The binder covers a largely helical surface on the DUF4376 domain-containing protein from Deefgea. One long helix supplies most of it, mixing hydrophobic side chains with polar ones, and neighbouring helices add a valine and a charged patch. The binder is a nanobody, numbered sequentially along its chain rather than by an antibody scheme. All structures and binding effects here are computed, not measured.

Target sequence: MYQLTKNPDIVILIENGASIPRGHRWFNDYETWLAAGGVPLTVETDEELRQGMVTKINTWRDQQEAAGFVFGHAEHTWDGGVAVATRLQNSVKMPWLPAGFYWTDANNVDVPMTLEQLQQLIAAHDQAIFNQGFRIHDRQRTMKAEVEKLSGEALAGFVVGWPA

Starting nanobody: QLQLVESGGGLVQPGGSLRLSCEASGFTFSGTPMAWYRQAPGKQRELVAFIASIDVADYADSVKGRFTISRDNAKNTVYLQMNSLRPEDTAIYYCAKYSIDSSLRLTFYWGKGTPVTVSS

Computed backbone of the complex, before any changes:
């Protein structure tokens, strides 16, 4: 099994990773293999690899934007995110809260709440969403800028995600 | 088509005042959290002021007592009143929003920014 390179006069033998130049006797073995119906692996250009990396970064961004997170408020840690925003907005539509109304924190503690306290939790959650969204937006732009500058092995080895 | 258009930036002396405006279009403005960010040359973009969906405001420590965020839902506009300006307030100021799209994802948007220079 052989792999093409960017240089049409060089192929790689997959089994041992040998680079085989045209004119070497092993390049004749490659040509014999082609003539017998062999199909080599293609080379991915830096541009194709870079486009694939941008797609991975966009997928990562979409996953982060959909994921939940935690935030601190009023001496509790709370779940946050898109699903939580919807539940909070639905709760505040009521003209008054039911007797015994509570919101459950990230440690499964039920915290009794007045309407005013719920409104303050909404404001804190709105700010936490802005902070998380800014971090995600900034990170994906930084990664795309890095990928644009990379080539070859460094580009192929780029790792999508939060910094270590 | 969603747009955020900042205006009101300029050159001002230390101790002076400016009022920034951000006119929004292409989304339901009432009840949408809005923010002002700024970016000084060579620095990271930072949060300056925030107004929640229920019109509760919060501020960076560096601007508390000097800056006021407000909104006018009838005009689809968020404002930043900047008083007692200092040279360190020199930056490009950006209006920002988040919304939840139909796929339940956060979407982040900036305006193009309005430059503010505070110098004697």
């Amino acid at each position: 099994m052989y792999q093409l390179t960017k240089n049409p006069d060089i192929v790689i033998l997959i089994e041992n990773g040998a680079s085989i130049p045209r004119g070497h006797r092993w390049f004749n073995d490659y040509e014999t293999w082609l003539a017998a119906g062999g199909v080599p692996l293609t080379v991915e250009t830096d541009e194709e690899l870079r486009q694939g990396m941008v797609t991975k970064i966009n997928t990562w961004r979409d996953q982060q934007e959909a994921a939940g997170f935690v935030f601190g408020h009023a001496e509790h840690t709370w779940d946050g995110g898109v699903a939580v925003a919807t539940r909070l907005q639905n709760s505040v539509k009521m003209p008054w809260l039911p007797a015994g109304f509570y919101w459950t924190d990230a440690n499964n503690v039920d915290v009794p709440m007045t309407l005013e306290q719920l409104q303050q939790l909404i404001a804190a959650h709105d700010q936490a969403i802005f902070n998380q969204g800014f971090r995600i937006h900034d990170r994906q732009r930084t990664m795309k800028a890095e990928v644009e500058k990379l080539s070859g092995e460094a580009l192929a080895g780029f790792v999508v995600g939060w910094p270590a | 088509q969603l747009q955020l258009v900042e205006s009101g930036g300029g050159l001002v002396q230390p101790g002076g005042s400016l009022r920034l405006s951000c006119e929004a279009s292409g989304f339901t403005f009432s009840g949408t959290p809005m923010a002002w960010y700024r970016q000084a040359p060579g620095k990271q973009r930072e949060l300056v002021a925030f107004i929640a969906s229920i019109d509760v405001a919060d501020y960076a420590d560096s601007v508390k007592g000097r800056f006021t965020i407000s909104r006018d839902n009838a005009k689809n506009t968020v404002y930043l009143q900047m008083n007692s300006l200092r040279p360190e307030d020199t930056a490009i100021y950006y209006c920002a929003k988040y919304s939840i799209d139909s796929s339940l994802r956060l979407t982040f948007y900036w305006g193009k920014g309005t430059p503010v220079t505070v110098s004697s």

At the outset, CDR2 lies along the target's long helix from Gln119 to Phe130, CDR1 meets it at Asp126 and Phe130, and the framework covers its Phe134 and His137. CDR3 reaches from target Ile129 and Phe130 across to Val82 and Asp62. Each round modifies the parent sequence, meaning the best design so far.

The first round tries p.Tyr98Asn in CDR3, and the model says the interface stays about as strong. Asparagine keeps the tyrosine's packing against target Ile129 and Phe130 and adds a hydrogen bond to the Ile129 backbone, so the ring appears dispensable. The parent sequence stays as it is.

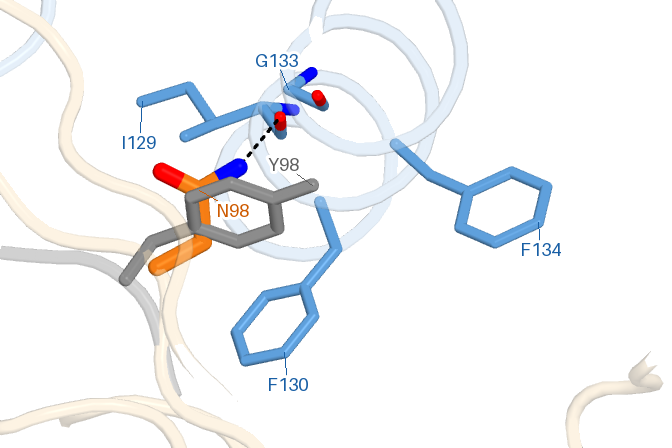
The p.Tyr98Asn replacement, with the old side chain gray, the new one orange, and target Ile129, Phe130, Gly133 and Phe134 blue. Here and below, any dashes link polar atoms that lie close in one sampled model; the discussion ignores those that don't recur across predictions.

The next change is p.Ala35Leu/p.Ile54His, and the predicted hold on the target is looser. In the parent sequence, Ala35 sits against target Phe130 and Ile54 against target Gln119. The variant cannot be placed reliably, so there are no new contacts to tell us which replacement is responsible.

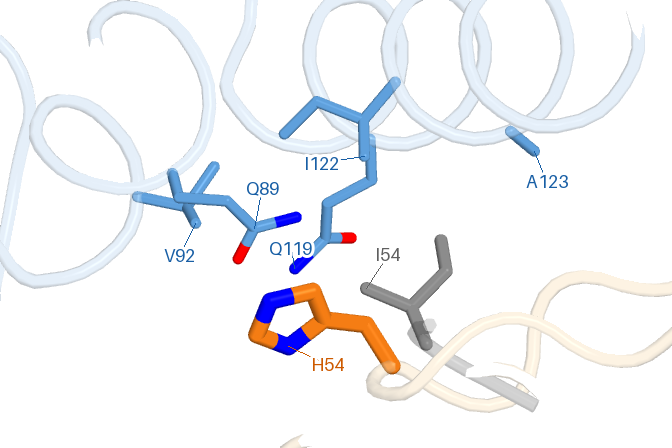
The p.Ile54His replacement beside target Val92, Gln119, Ile122 and Ala123.

According to the prediction, p.Ala52Val makes the binder worse at holding the target. This CDR2 alanine rests on target Ala123 and Asp126. With valine, no trustworthy pose emerges; my inference is that there is little room for a branched side chain so close to the helix.

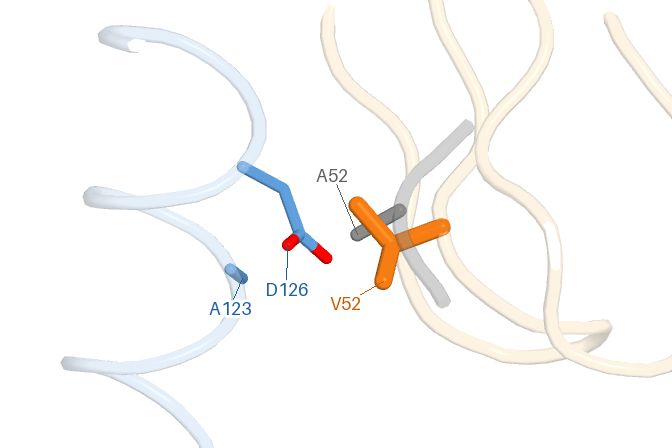
The p.Ala52Val variant laid onto the parent's pose, with target Ala123 and Asp126.

For p.Phe50His/p.Phe108Arg, the model says the interface weakens. Binder Phe50 spans target Asp126, Gln127 and Phe130, while binder Phe108 only grazes target Phe134 and His137. Making both more polar plausibly costs hydrophobic packing, but the variant's placement is uncertain and the effects cannot be separated.

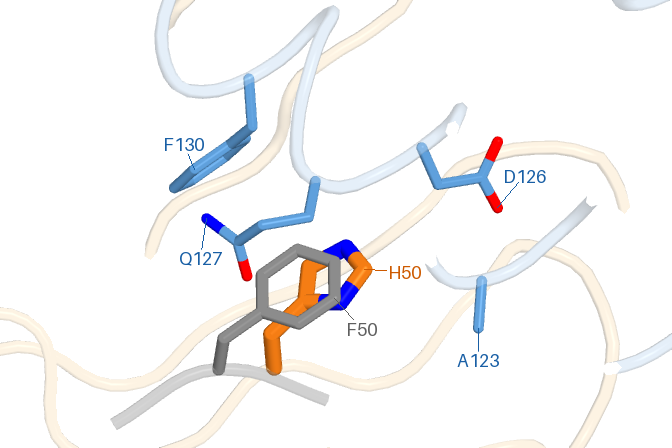
The p.Phe50His replacement with target Ala123, Asp126, Gln127 and Phe130.

With p.Arg105Gly, the computed hold is neither appreciably tighter nor looser. The CDR3 arginine lies against target Asp62 and forms a salt bridge with it, whereas glycine just brushes target Glu65 and Val82. That ion pair seems to be worth little, as is common where water competes for the charges. The parent sequence keeps its arginine.

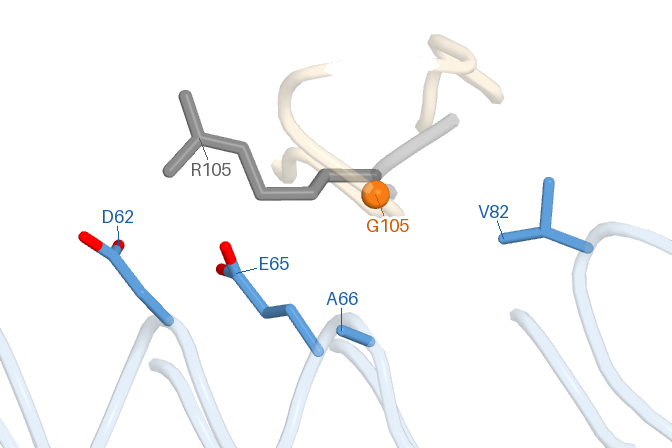
The p.Arg105Gly replacement near target Asp62, Glu65, Ala66 and Val82.

The replacement p.Tyr98Val is predicted to make the binder worse at holding on. Tyrosine packs against target Ile129 and Phe130, but the valine variant finds no convincing position. Since asparagine is tolerated, losing the ring is an unlikely explanation; valine's branching right next to the backbone may be the trouble.

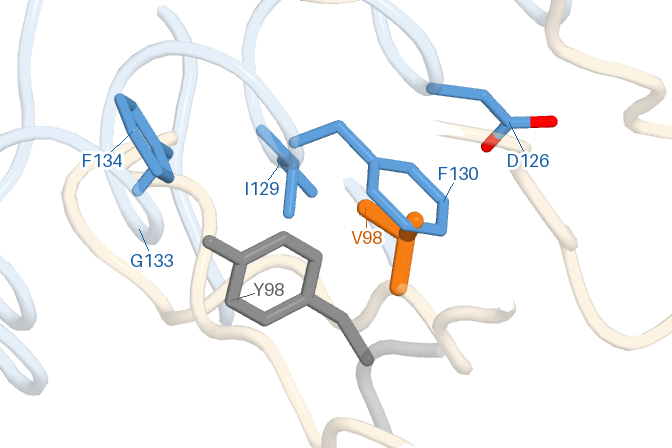
The p.Tyr98Val variant laid onto the parent's pose, with target Asp126, Ile129, Phe130 and Phe134.

The model says p.Leu106Val, also in CDR3, weakens the interface. Leucine bridges target Val82 and Ile129, and the shorter valine may fail to reach across this hydrophobic patch, though there is no dependable pose to check that against. The starting design remains the parent sequence.

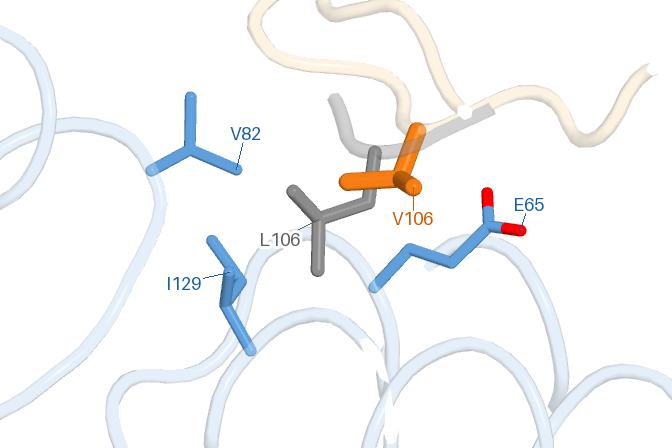
The p.Leu106Val replacement with target Glu65, Val82 and Ile129.

Back in CDR2, the change is p.Ile54Tyr, and the predicted hold is much tighter. Isoleucine packs only against target Gln119, while tyrosine reaches Ile122 as well, probably covering more nonpolar surface. Elsewhere, binder Tyr37 gains packing on target Phe130 and binder Asp58 on target Gln127, while binder Pro33 and Trp110 let go of target Phe130 and His137, respectively. This variant becomes the parent sequence.

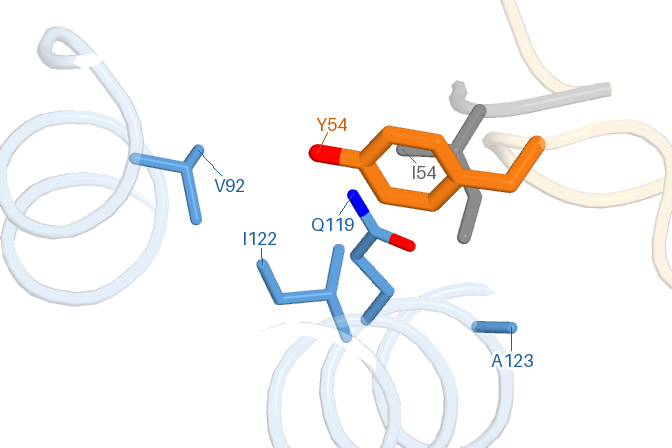
The p.Ile54Tyr replacement beside target Val92, Gln119, Ile122 and Ala123.

According to the prediction, p.Tyr54Phe/p.Arg105Thr leaves the binder worse at holding the target. Phenylalanine still lies on target Gln119 and Ile122. Threonine removes a positive charge near target Arg61 but scarcely reaches target Glu65. Because glycine is tolerated at binder position 105, I suspect the missing tyrosine hydroxyl, but the contacts show no role for it and the threonine could also be at fault.

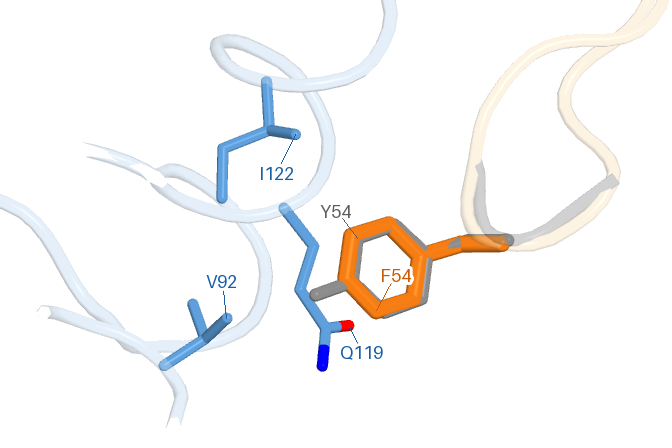
The p.Tyr54Phe replacement with target Val92, Gln119 and Ile122.

The model says p.Tyr98Leu strengthens the interface. Leucine meets target Ile129 and Phe130 just as tyrosine does, so the contacts alone do not explain the gain. It may combine a compact shape like asparagine's with a hydrophobic surface that suits these neighbours, while branching further from the backbone than valine. Leu98 joins Tyr54 in the parent sequence.

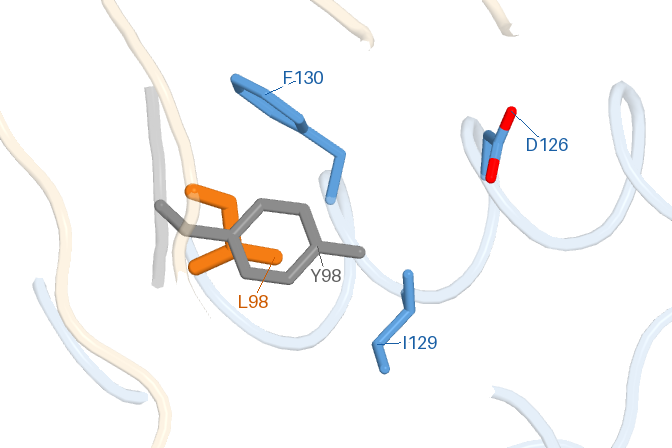
The p.Tyr98Leu replacement with target Asp126, Ile129 and Phe130.

With p.Ser53Val, the computed hold is far looser. This CDR2 serine hydrogen-bonds to target Asp126 through both its backbone and its side chain. Valine keeps the backbone bond but has no hydroxyl to offer the carboxylate. It also settles on target Ile122, which binder Tyr54 loses, so the cost may come from both a missing bond and a displaced neighbour.

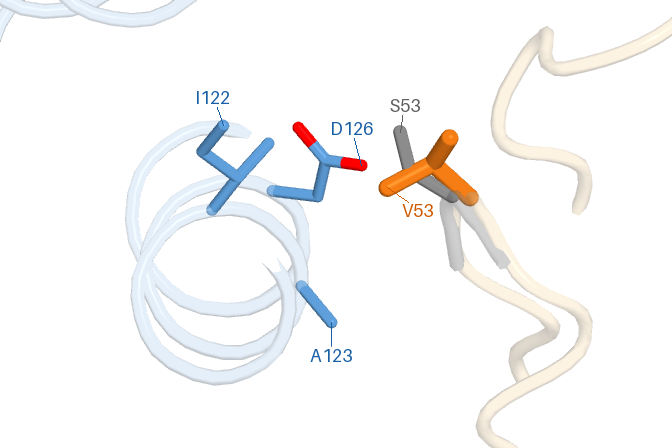
The p.Ser53Val replacement beside target Ile122, Ala123 and Asp126.

The pair p.Pro33Gln/p.Arg105Trp is predicted to make the binder much worse at holding the target. In the parent sequence, Pro33 of CDR1 leans on target Asp126, and Arg105 lies against target Arg61 while pairing with Asp62. The variant has no reliable binding geometry. Losing proline's rigidity or adding tryptophan's bulk could each contribute.

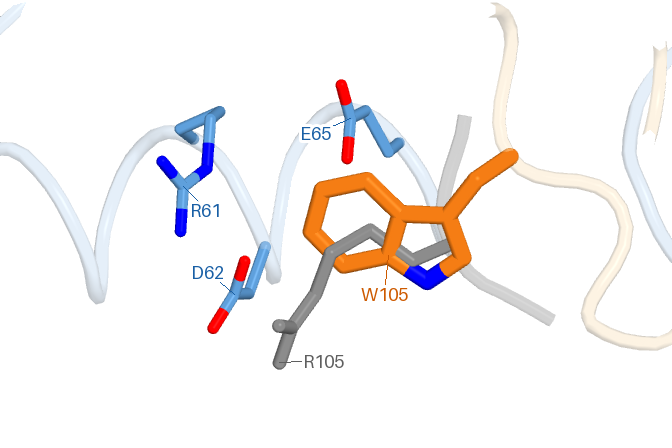
The p.Arg105Trp replacement near target Arg61, Asp62 and Glu65.

For p.Leu104Gly/p.Leu106Phe, the model says the interface grows stronger. Glycine gives up most of binder Leu104's contact with target Val82. Phenylalanine keeps binder Leu106's backbone hydrogen bond to target Glu65 and its packing on Glu65, Val82 and Ile129, and extends to target Gly133, where the lack of a side chain plausibly leaves room for a ring. Binder Ile100 also takes over from Leu98 against target Ile129. Neither replacement is tested alone, and both enter the parent sequence.

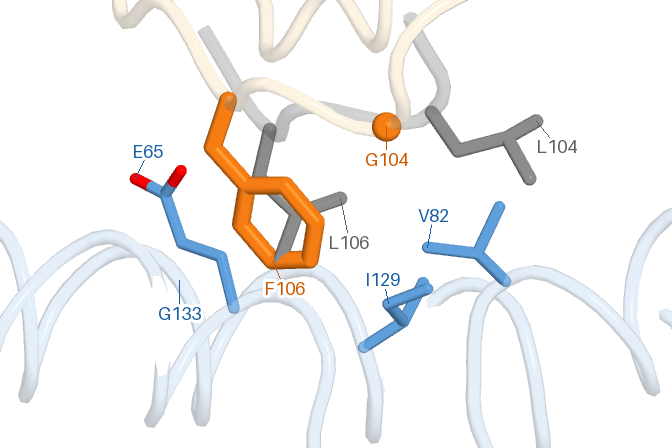
The p.Leu104Gly/p.Leu106Phe replacements with target Glu65, Val82, Ile129 and Gly133.

The next change is p.Phe106Ser, and the predicted hold is much looser. Serine makes only glancing contact with target Glu65, losing the backbone bond and the ring's packing on target Val82, Ile129 and Gly133. A small polar side chain apparently leaves this patch uncovered.

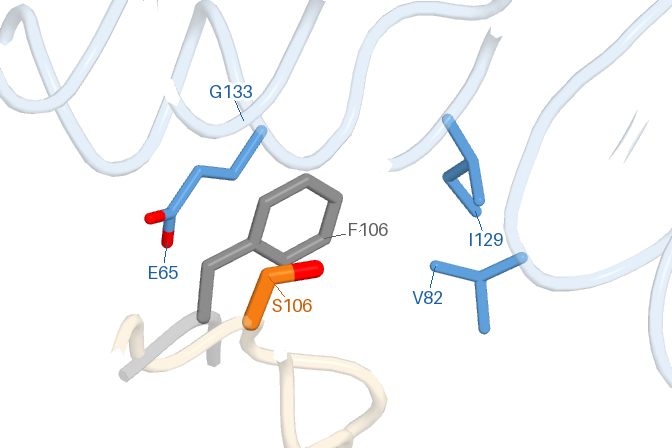
The p.Phe106Ser replacement with target Glu65, Val82, Ile129 and Gly133.

According to the prediction, p.Arg105Trp/p.Phe108Met makes the binder worse at holding the target. Tryptophan trades the salt bridge to target Asp62 for packing and removes the like charge near target Arg61. Binder Phe108 by now rests on target Phe130, Gly133, Phe134 and His137, and methionine touches the same residues. A flexible chain may fill that space less well than a ring, though the tryptophan could equally be responsible.

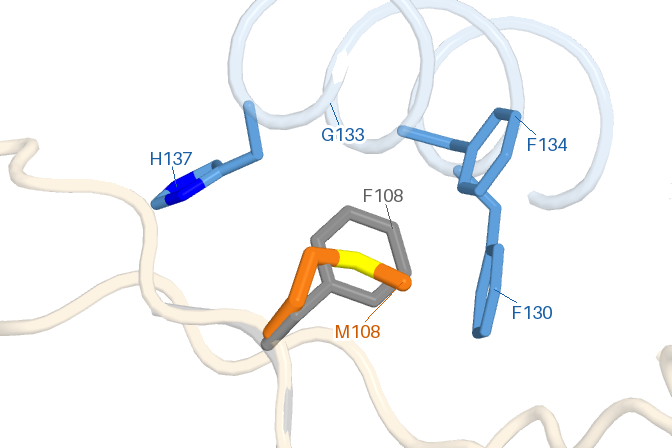
The p.Phe108Met replacement with target Phe130, Gly133, Phe134 and His137.

The model says p.Phe106Arg greatly weakens the interface. Arginine lies against target Glu65 and hydrogen-bonds to its backbone, but abandons the phenylalanine's contacts with target Val82, Ile129 and Gly133. Taken with serine and valine, this suggests that the position needs both reach and hydrophobicity.

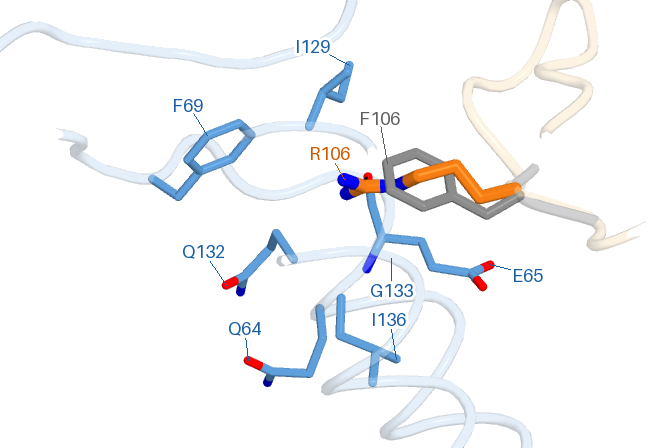
The p.Phe106Arg replacement among target Glu65, Phe69, Ile129, Gly133 and Ile136.

The best design of the series carries p.Ile54Tyr/p.Tyr98Leu/p.Leu104Gly/p.Leu106Phe. It is predicted to hold the target far better than the starting nanobody, and its interface is modelled with confidence.

Final sequence: QLQLVESGGGLVQPGGSLRLSCEASGFTFSGTPMAWYRQAPGKQRELVAFIASYDVADYADSVKGRFTISRDNAKNTVYLQMNSLRPEDTAIYYCAKLSIDSSGRFTFYWGKGTPVTVSS

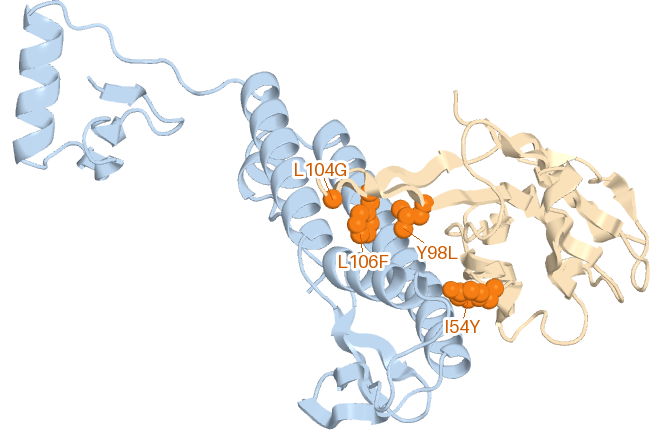
The whole final complex, with the target pale blue, the binder pale orange, and side chains that differ from the start as orange spheres.

What the predictions favor against this target is hydrophobic cover along its long helix, with polar partners for its Asp126 and Gln127. In the binder's CDR2, that means a small Ala52, a Ser53 that hydrogen-bonds to target Asp126, and a Tyr54 that reaches target Ile122, with binder Asp58 bonding to target Gln127. Binder Ala35, Tyr37, Phe50, Leu98 and Phe108 surround target Phe130, and leucine is the best residue tried at 98. Binder position 106 wants a large hydrophobic side chain across target Val82, Ile129 and Gly133, best met here by phenylalanine alongside binder Gly104. The salt bridge from binder Arg105 appears optional.

In the binder, the predictions argue against valine at 52, 53, 98 or 106, and against small polar or positively charged residues at 106. Replacements at 33, 35, 50 and 108 lose ground only in pairs, so the case for leaving each of those alone is more tentative.